Scientist: The target is endoribonuclease YbeY from unclassified Alphaproteobacteria: MDASDKLSISVRVDERRWCELSIDVRDLCDCAVKASFVSAGQGAYGEVSVLLTNDPAMCEFNSQYRGREGPANVLSFPAHLRSAHSRVEVEPLLWGDIAISFDRVKYEAKCEAKPIRDHTAHLVVHGTLHLLGFDHKEMLDAAAMERLEVSSLARLGISDPYCMGANVELSAL

The starting minibinder has 65 residues: GPEEDFYRAEAEYARMTEIYESAKREVEANGNTDAGQALLASLRKILFGKRIAYYITLRLWKEAQ

Modelled complex:
């Protein structure tokens, strides 16, 4: 999948087990981010950064960023805060960062009896939608976000992860 | 205080964002060399740290209110 001239995805890997998979995780992240932009109706420009990491790193991020204990499976760090306190008003060239734990992906994919590839793609889509301003704090918002996730994954040939009701909790922003 | 901490972190984050975007334009204009890509990777790591500080200070300010 070619990166468009307008939207680029940068992937950092600081957990070796991601490189030991028999899939091209960089291409997977690229495709999943782009599918998310399409489903969300967002113009495909700028940059998204993805960090493929582990539970220790995610525990630290989750504690520092959200004040919570334990690892999150995915965290999103939008470049733009949607807050009344922020004084910065620029359209970002960088949308933000997504961080994903290998340990959580492996465990959760096993629990849901799905390929690591498919679960990784789901978490990347989930994180990307958060960067684009979607959330799932309310029931109606959660349903809307889940529909976009299903649509994005369908573009990648991945089955609806919410089918059969057996879903792993995904981190809020 | 928390308000001052937030605005300081916001200013540092905004400055680092400008540095990164300027560097990215220059690296792309020079053909995306391996050295240029290594520089961008280093800057993204610093920018990530500034973004985290921005989020942390906002959370702490909101909690202090």
């Amino acid at each position: 999948m070619d990166a468009s001239d307008k939207l680029s995805i940068s992937v950092r890997v600081d957990e070796r087990r991601w490189c030991e998979l028999s899939i091209d995780v960089r291409d997977l992240c690229d495709c999943a981010v782009k599918a998310s932009f399409v489903s969300a109706g967002q113009g495909a420009y700028g940059e998204v950064s993805v960090l493929l990491t582990n539970d220790p790193a995610m525990c630290e991020f989750n504690s520092q960023y959200r004040g919570r204990e334990g690892p999150a499976n995915v965290l999103s760090f939008p470049a733009h805060l949607r807050s009344a306190h922020s004084r910065v008003e620029v359209e970002p060239l960088l949308w933000g960062d997504i961080a994903i734990s290998f340990d959580r992906v492996k465990y959760e994919a096993k629990c849901e009896a799905k390929p690591i590839r498919d679960h990784t793609a789901h978490l990347v889509v989930h994180g990307t939608l958060h960067l684009l301003g979607f959330d799932h704090k309310e029931m109606l918002d959660a349903a809307a976000m889940e529909r976009l996730e299903v649509s994005s994954l369908a573009r990648l040939g991945i089955s609806d992860p919410y089918c059969m009701g057996a879903n792993v909790e995904l981190s809020a922003l | 205080g928390p308000e001052e901490d937030f605005y300081r972190a916001e200013a540092e984050y905004a400055r680092m964002t400008e540095i990164y975007e300027s560097a990215k334009r220059e690296v792309e204009a020079n053909g995306n060399t391996d050295a240029g890509q290594a520089l961008l990777a280093s800057l993204r790591k610093i920018l990530f740290g500034k973004r985290i500080a921005y989020y942390i200070t906002l959370r702490l300010w909101k909690e202090a209110q």

Where do they meet?

Colleague: Two binder helices cover target strands bearing Glu47, Phe77 and Asp97, the helix around Gln64, and loop residues including Arg87 and Leu94. Every structure and binding outcome here is computed rather than measured.

Scientist: Binder Tyr55 rests against target Tyr65, Phe77 and Pro78, hydrogen-bonding to the proline's backbone. Does Y55F impair binding?

Colleague: No, predicted binding is intact. Phenylalanine loses the bond but keeps the packing, suggesting the hydroxyl is dispensable. Only improvements enter the baseline, so Tyr55 stays.

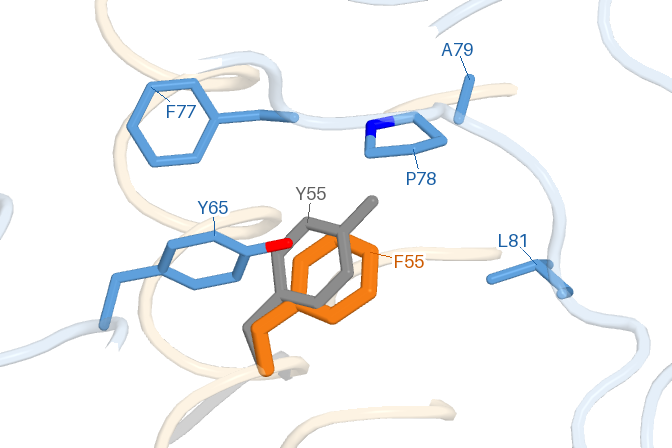
Y55F beside target Tyr65, Phe77 and Pro78, with the old side chain gray, the new orange and target residues blue. Each close-up shows one of several predicted models, with close polar atoms joined by dashes; the text goes by what most predictions agree on, which may be fewer bonds.

Scientist: Binder Ile56 touches target Gln64. Does I56T enhance affinity?

Colleague: Yes, predicted affinity rises greatly, making this the baseline. Threonine keeps the contact and hydrogen-bonds to that glutamine's backbone, while binder Leu-like neighbour Ile52 gains packing against target Phe61 and Gln64. A small polar residue may suit this spot better.

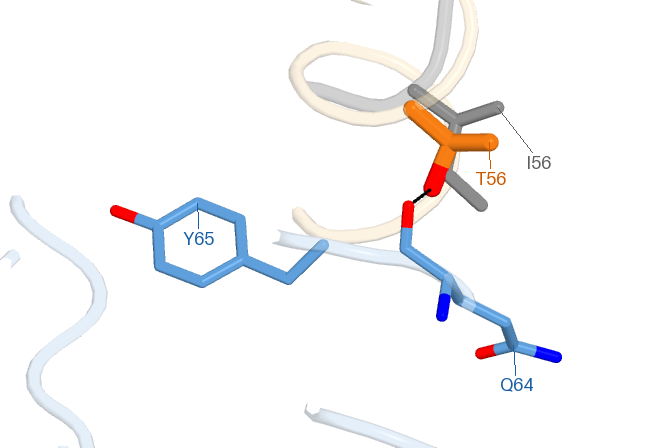
I56T beside target Gln64 and Tyr65.

Scientist: Binder Glu21 touches target Pro92 and bonds to the backbone of Leu93. Does the E21L variant hold on as well?

Colleague: Yes, far better in the prediction, and it becomes the baseline. Leucine settles against target Leu94, a nonpolar neighbour that probably prefers hydrocarbon to a charge.

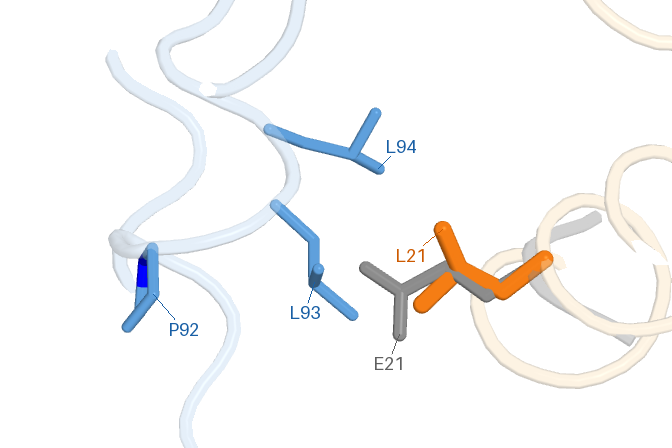
E21L beside target Pro92, Leu93 and Leu94.

Scientist: Binder Tyr20 lies against target Glu47 and Leu94, hydrogen-bonding to the glutamate. Any benefit from Y20K?

Colleague: None, it's a large predicted liability. Lysine forms a salt bridge with target Glu47, but the binder shifts and its Lys24 loses that same partner. Charge apparently cannot replace the ring's packing.

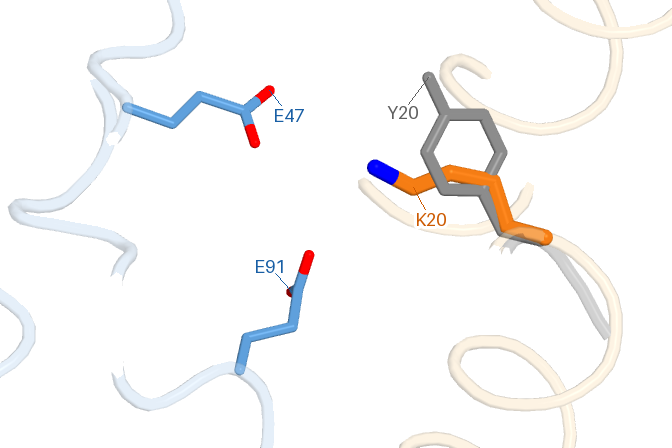
Y20K near target Glu47 and Glu91, with the old binder overlaid on the new pose.

Scientist: Binder Glu10 bonds to target Ser83's backbone, and binder Lys45 touches target Arg12. Binder Arg59 bonds to the target backbone at Ser63 and Gln64 and contacts Arg66 and Gly67. Does E10G/K45Y/R59Q impair binding?

Colleague: Yes, predicted binding is severely impaired. Tyrosine still touches target Arg12, but glycine has no stable partner and glutamine only meets target Tyr65. Lost hydrogen bonds and glycine's flexibility could both contribute.

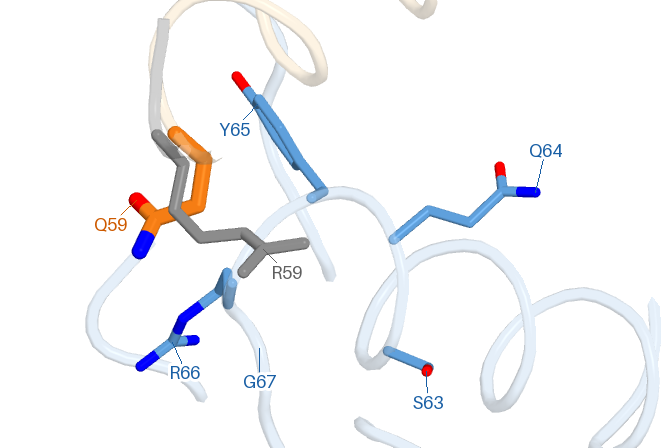
R59Q beside target Ser63 through Gly67.

Scientist: Binder Arg51 lies on target Phe77 and Ala79 and pairs with Asp97. Does Y20I/R51H/R59D, which also replaces the hydrogen-bonding Tyr20 and Arg59, enhance affinity?

Colleague: No, predicted affinity falls sharply. Histidine keeps the packing and hydrogen-bonds to target Asp97, but isoleucine and aspartate make little contact, and the binder shifts. Those losses may explain it, though no substitution is isolated.

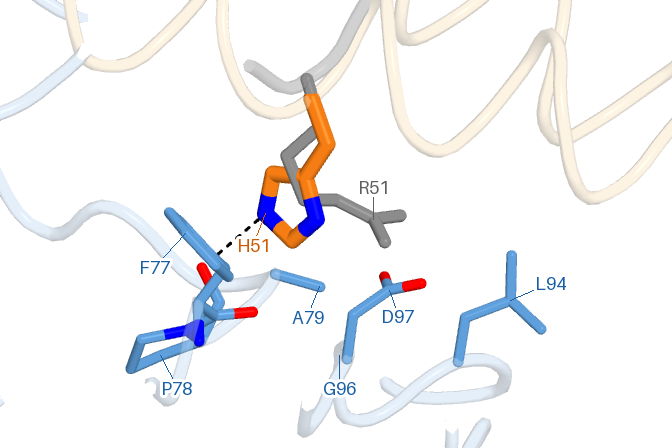
R51H among target Phe77, Pro78, Ala79 and Asp97.

Scientist: Binder Thr56 touches target Gln64 and bonds to its backbone. Does the T56N variant hold on as well?

Colleague: Yes, about as well in the model, and Thr56 stays. Asparagine keeps the contact without the bond, so threonine's advantage over isoleucine may owe more to polarity or size.

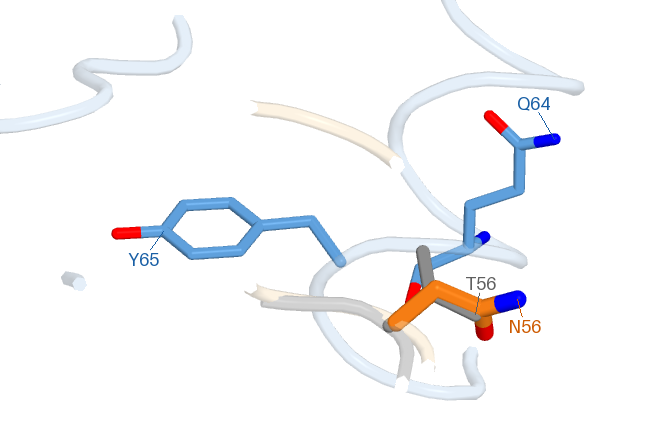
T56N beside target Gln64 and Tyr65.

Scientist: Binder Tyr13 and Leu21 touch target Leu81 and Leu94 respectively, while binder Arg44 meets target Ser10 and pairs with Glu47. Any benefit from Y13F/L21M/R44S?

Colleague: None, it's a major predicted liability. Phenylalanine and methionine keep and extend the packing, but serine only grazes target Arg12. The missing salt bridge is a plausible, unproven cause.

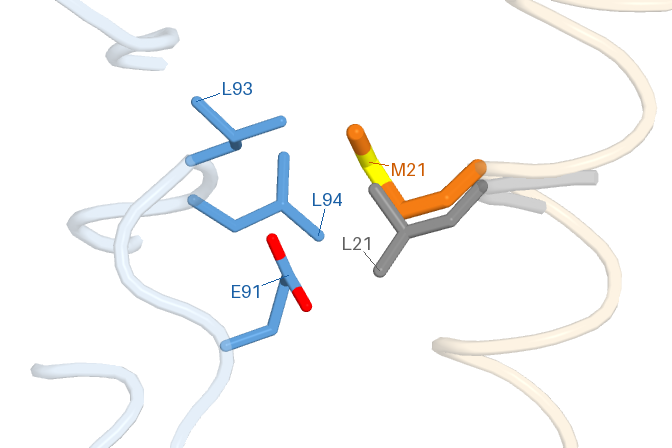
L21M beside target Glu91, Leu93 and Leu94.

Scientist: Binder Ile52 contacts target Phe61, Gln64 and Phe77, while binder Glu10 and Arg51 engage target Ser83 and Asp97. Does E10D/R51L/I52L impair binding?

Colleague: No, it improves predicted binding, and all three join the baseline. Aspartate pairs with target Arg82 and hydrogen-bonds to Ser86 and the backbone of Arg87. Both leucines preserve the packing, though position 51 loses its salt bridge. A better grip on the loop may help, but credit belongs to the set.

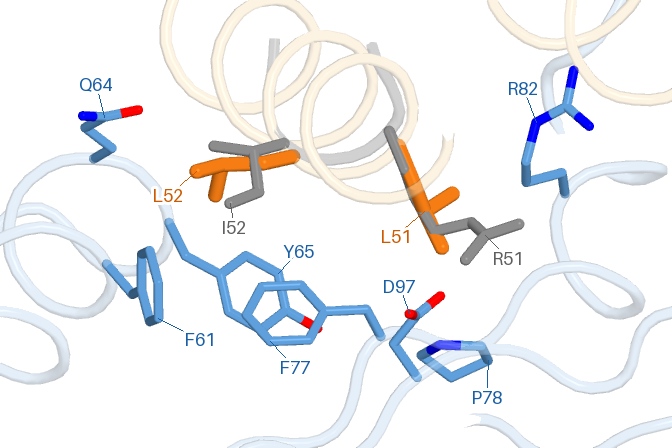
R51L/I52L among target Phe61, Gln64, Phe77 and Asp97.

Scientist: Binder Lys24 hydrogen-bonds to target Ser8 and pairs with Glu47. Does the K24A variant hold on as well?

Colleague: No, its predicted hold is much weaker. Alanine merely brushes target Leu93, and the binder moves, losing contacts with target His85 and Arg87. The lysine probably helps position the whole first helix.

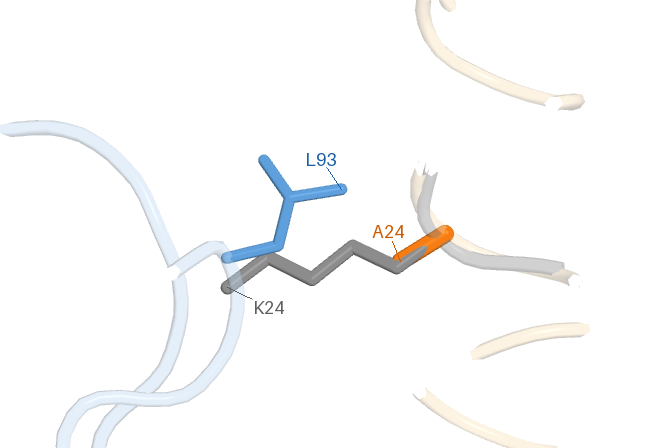
K24A near target Leu93, with the old binder overlaid on the new pose.

Scientist: Binder Leu52 sits against target Phe61, Gln64 and Phe77. Any benefit from L52G?

Colleague: None, it's a predicted liability. Glycine gives up that packing and scarcely reaches target Tyr65. It likely leaves the aromatic patch less covered and may loosen the helix.

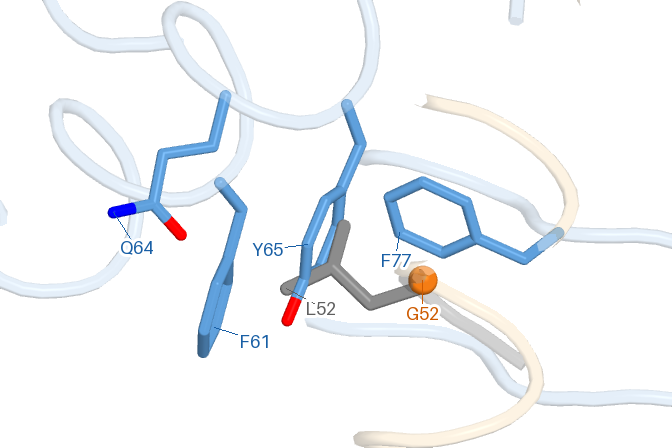
L52G among target Phe61, Gln64, Tyr65 and Phe77.

Scientist: Binder Tyr7 leans on target Arg87, while binder Tyr20 and Lys24 share target Glu47. Does Y7E/Y20N/K24R impair binding?

Colleague: Yes, heavily, according to the prediction. None of the new residues keeps a stable contact, and the binder shifts. Arginine preserves the charge, but that seems insufficient with the other two positions changed.

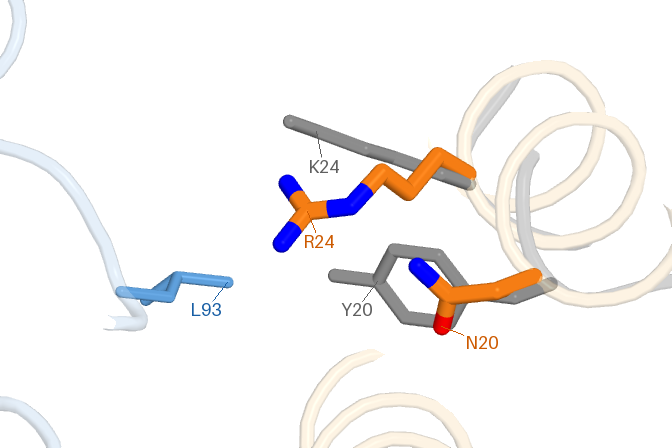
Y20N/K24R near target Leu93, with the old binder overlaid on the new pose.

Scientist: Binder Tyr55 still contacts target Tyr65, Phe77 and Pro78. Does Y55H enhance affinity?

Colleague: No, predicted affinity is comparable, so Tyr55 remains. Histidine keeps the packing and the bond to target Pro78's backbone. With phenylalanine also tolerated, a flat ring appears sufficient.

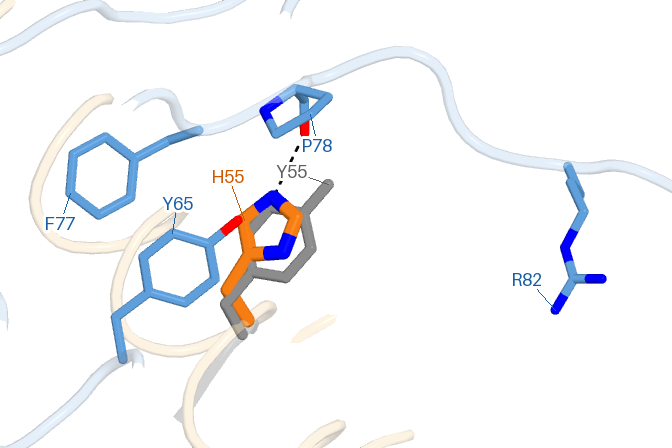
Y55H beside target Tyr65, Phe77, Pro78 and Arg82.

Scientist: Binder Lys62 only skims target His85. Does the K62H variant hold on as well?

Colleague: Yes, about as well in the model, leaving the baseline unchanged. Histidine finds no lasting contact, so this position probably contributes little.

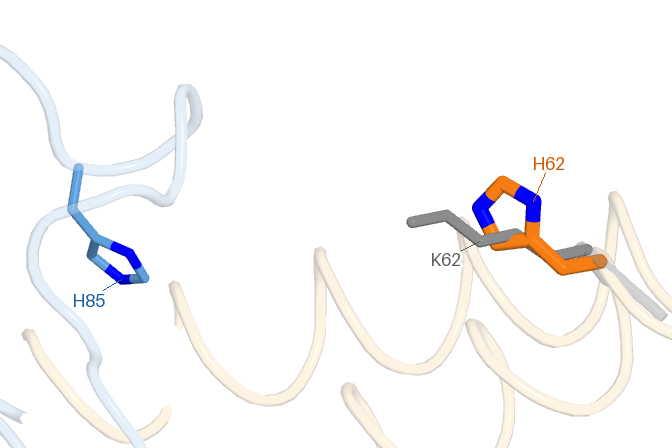
K62H near target His85.

Scientist: Binder Arg44 now pairs with target Glu47 and Asp97. Binder Phe48 covers target Phe61, Phe77 and Asp97, and binder Leu51 meets target Phe77 and Ala79. Any benefit from R44Y/F48Y/L51R?

Colleague: None, it's a severe predicted liability. The binder cannot be placed reliably, so contacts cannot explain the result.

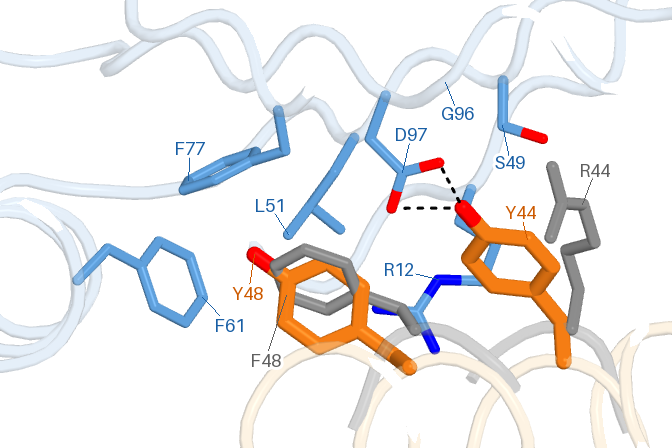
R44Y/F48Y with target Ser49, Phe61, Phe77 and Asp97.

Scientist: Y7E/R44H/L51I changes the same binder Arg44 and Leu51, plus Tyr7, which touches target Arg87. Does it impair binding?

Colleague: Yes, predicted binding drops steeply. Histidine hydrogen-bonds to target Ser49 and Asp97 but lacks the salt bridges, isoleucine loses target Ala79, and glutamate has no steady partner. Any of these could contribute.

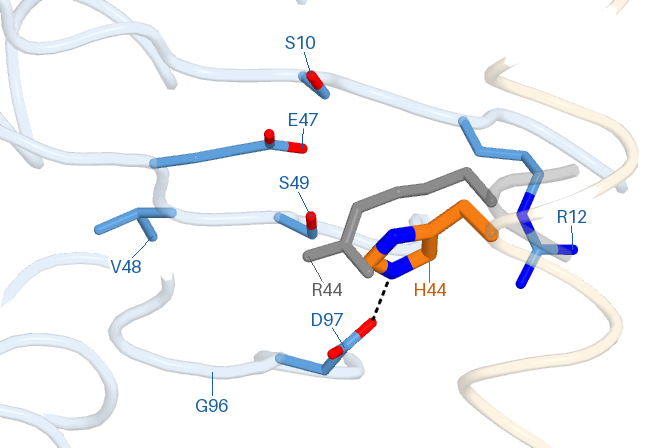
R44H near target Glu47, Ser49 and Asp97.

Scientist: Which design is best overall?

Colleague: The one carrying E10D/E21L/R51L/I52L/I56T, with a confidently modelled interface and far better predicted binding than the start: GPEEDFYRADAEYARMTEIYLSAKREVEANGNTDAGQALLASLRKILFGKLLAYYTTLRLWKEAQ

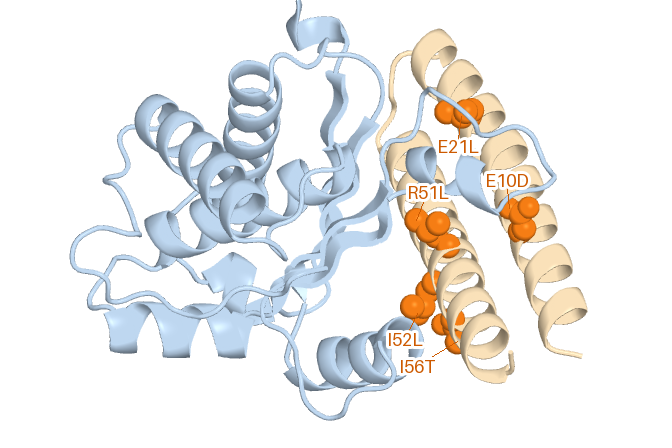
The final complex, with the target pale blue, the binder pale orange and substituted side chains as orange spheres.

Scientist: What does this target want from a binder?

Colleague: On the binder's first helix, the predictions favor Tyr20 and Lys24 holding target Glu47, and a nonpolar Leu21 against target Leu94. Binder Asp10, facing target Arg82 and Ser86, is favored together with leucines at 51 and 52.

On the second helix, they favor hydrophobic cover of target Phe61 and Phe77 from positions 48, 51 and 52, a ring at 55 and a small polar residue at 56. Binder Arg44, Phe48 and Arg59 look worth keeping, though that evidence comes only from combined substitutions. The predictions disfavor lysine at 20, trimming 24 to alanine and stripping the side chain from 52.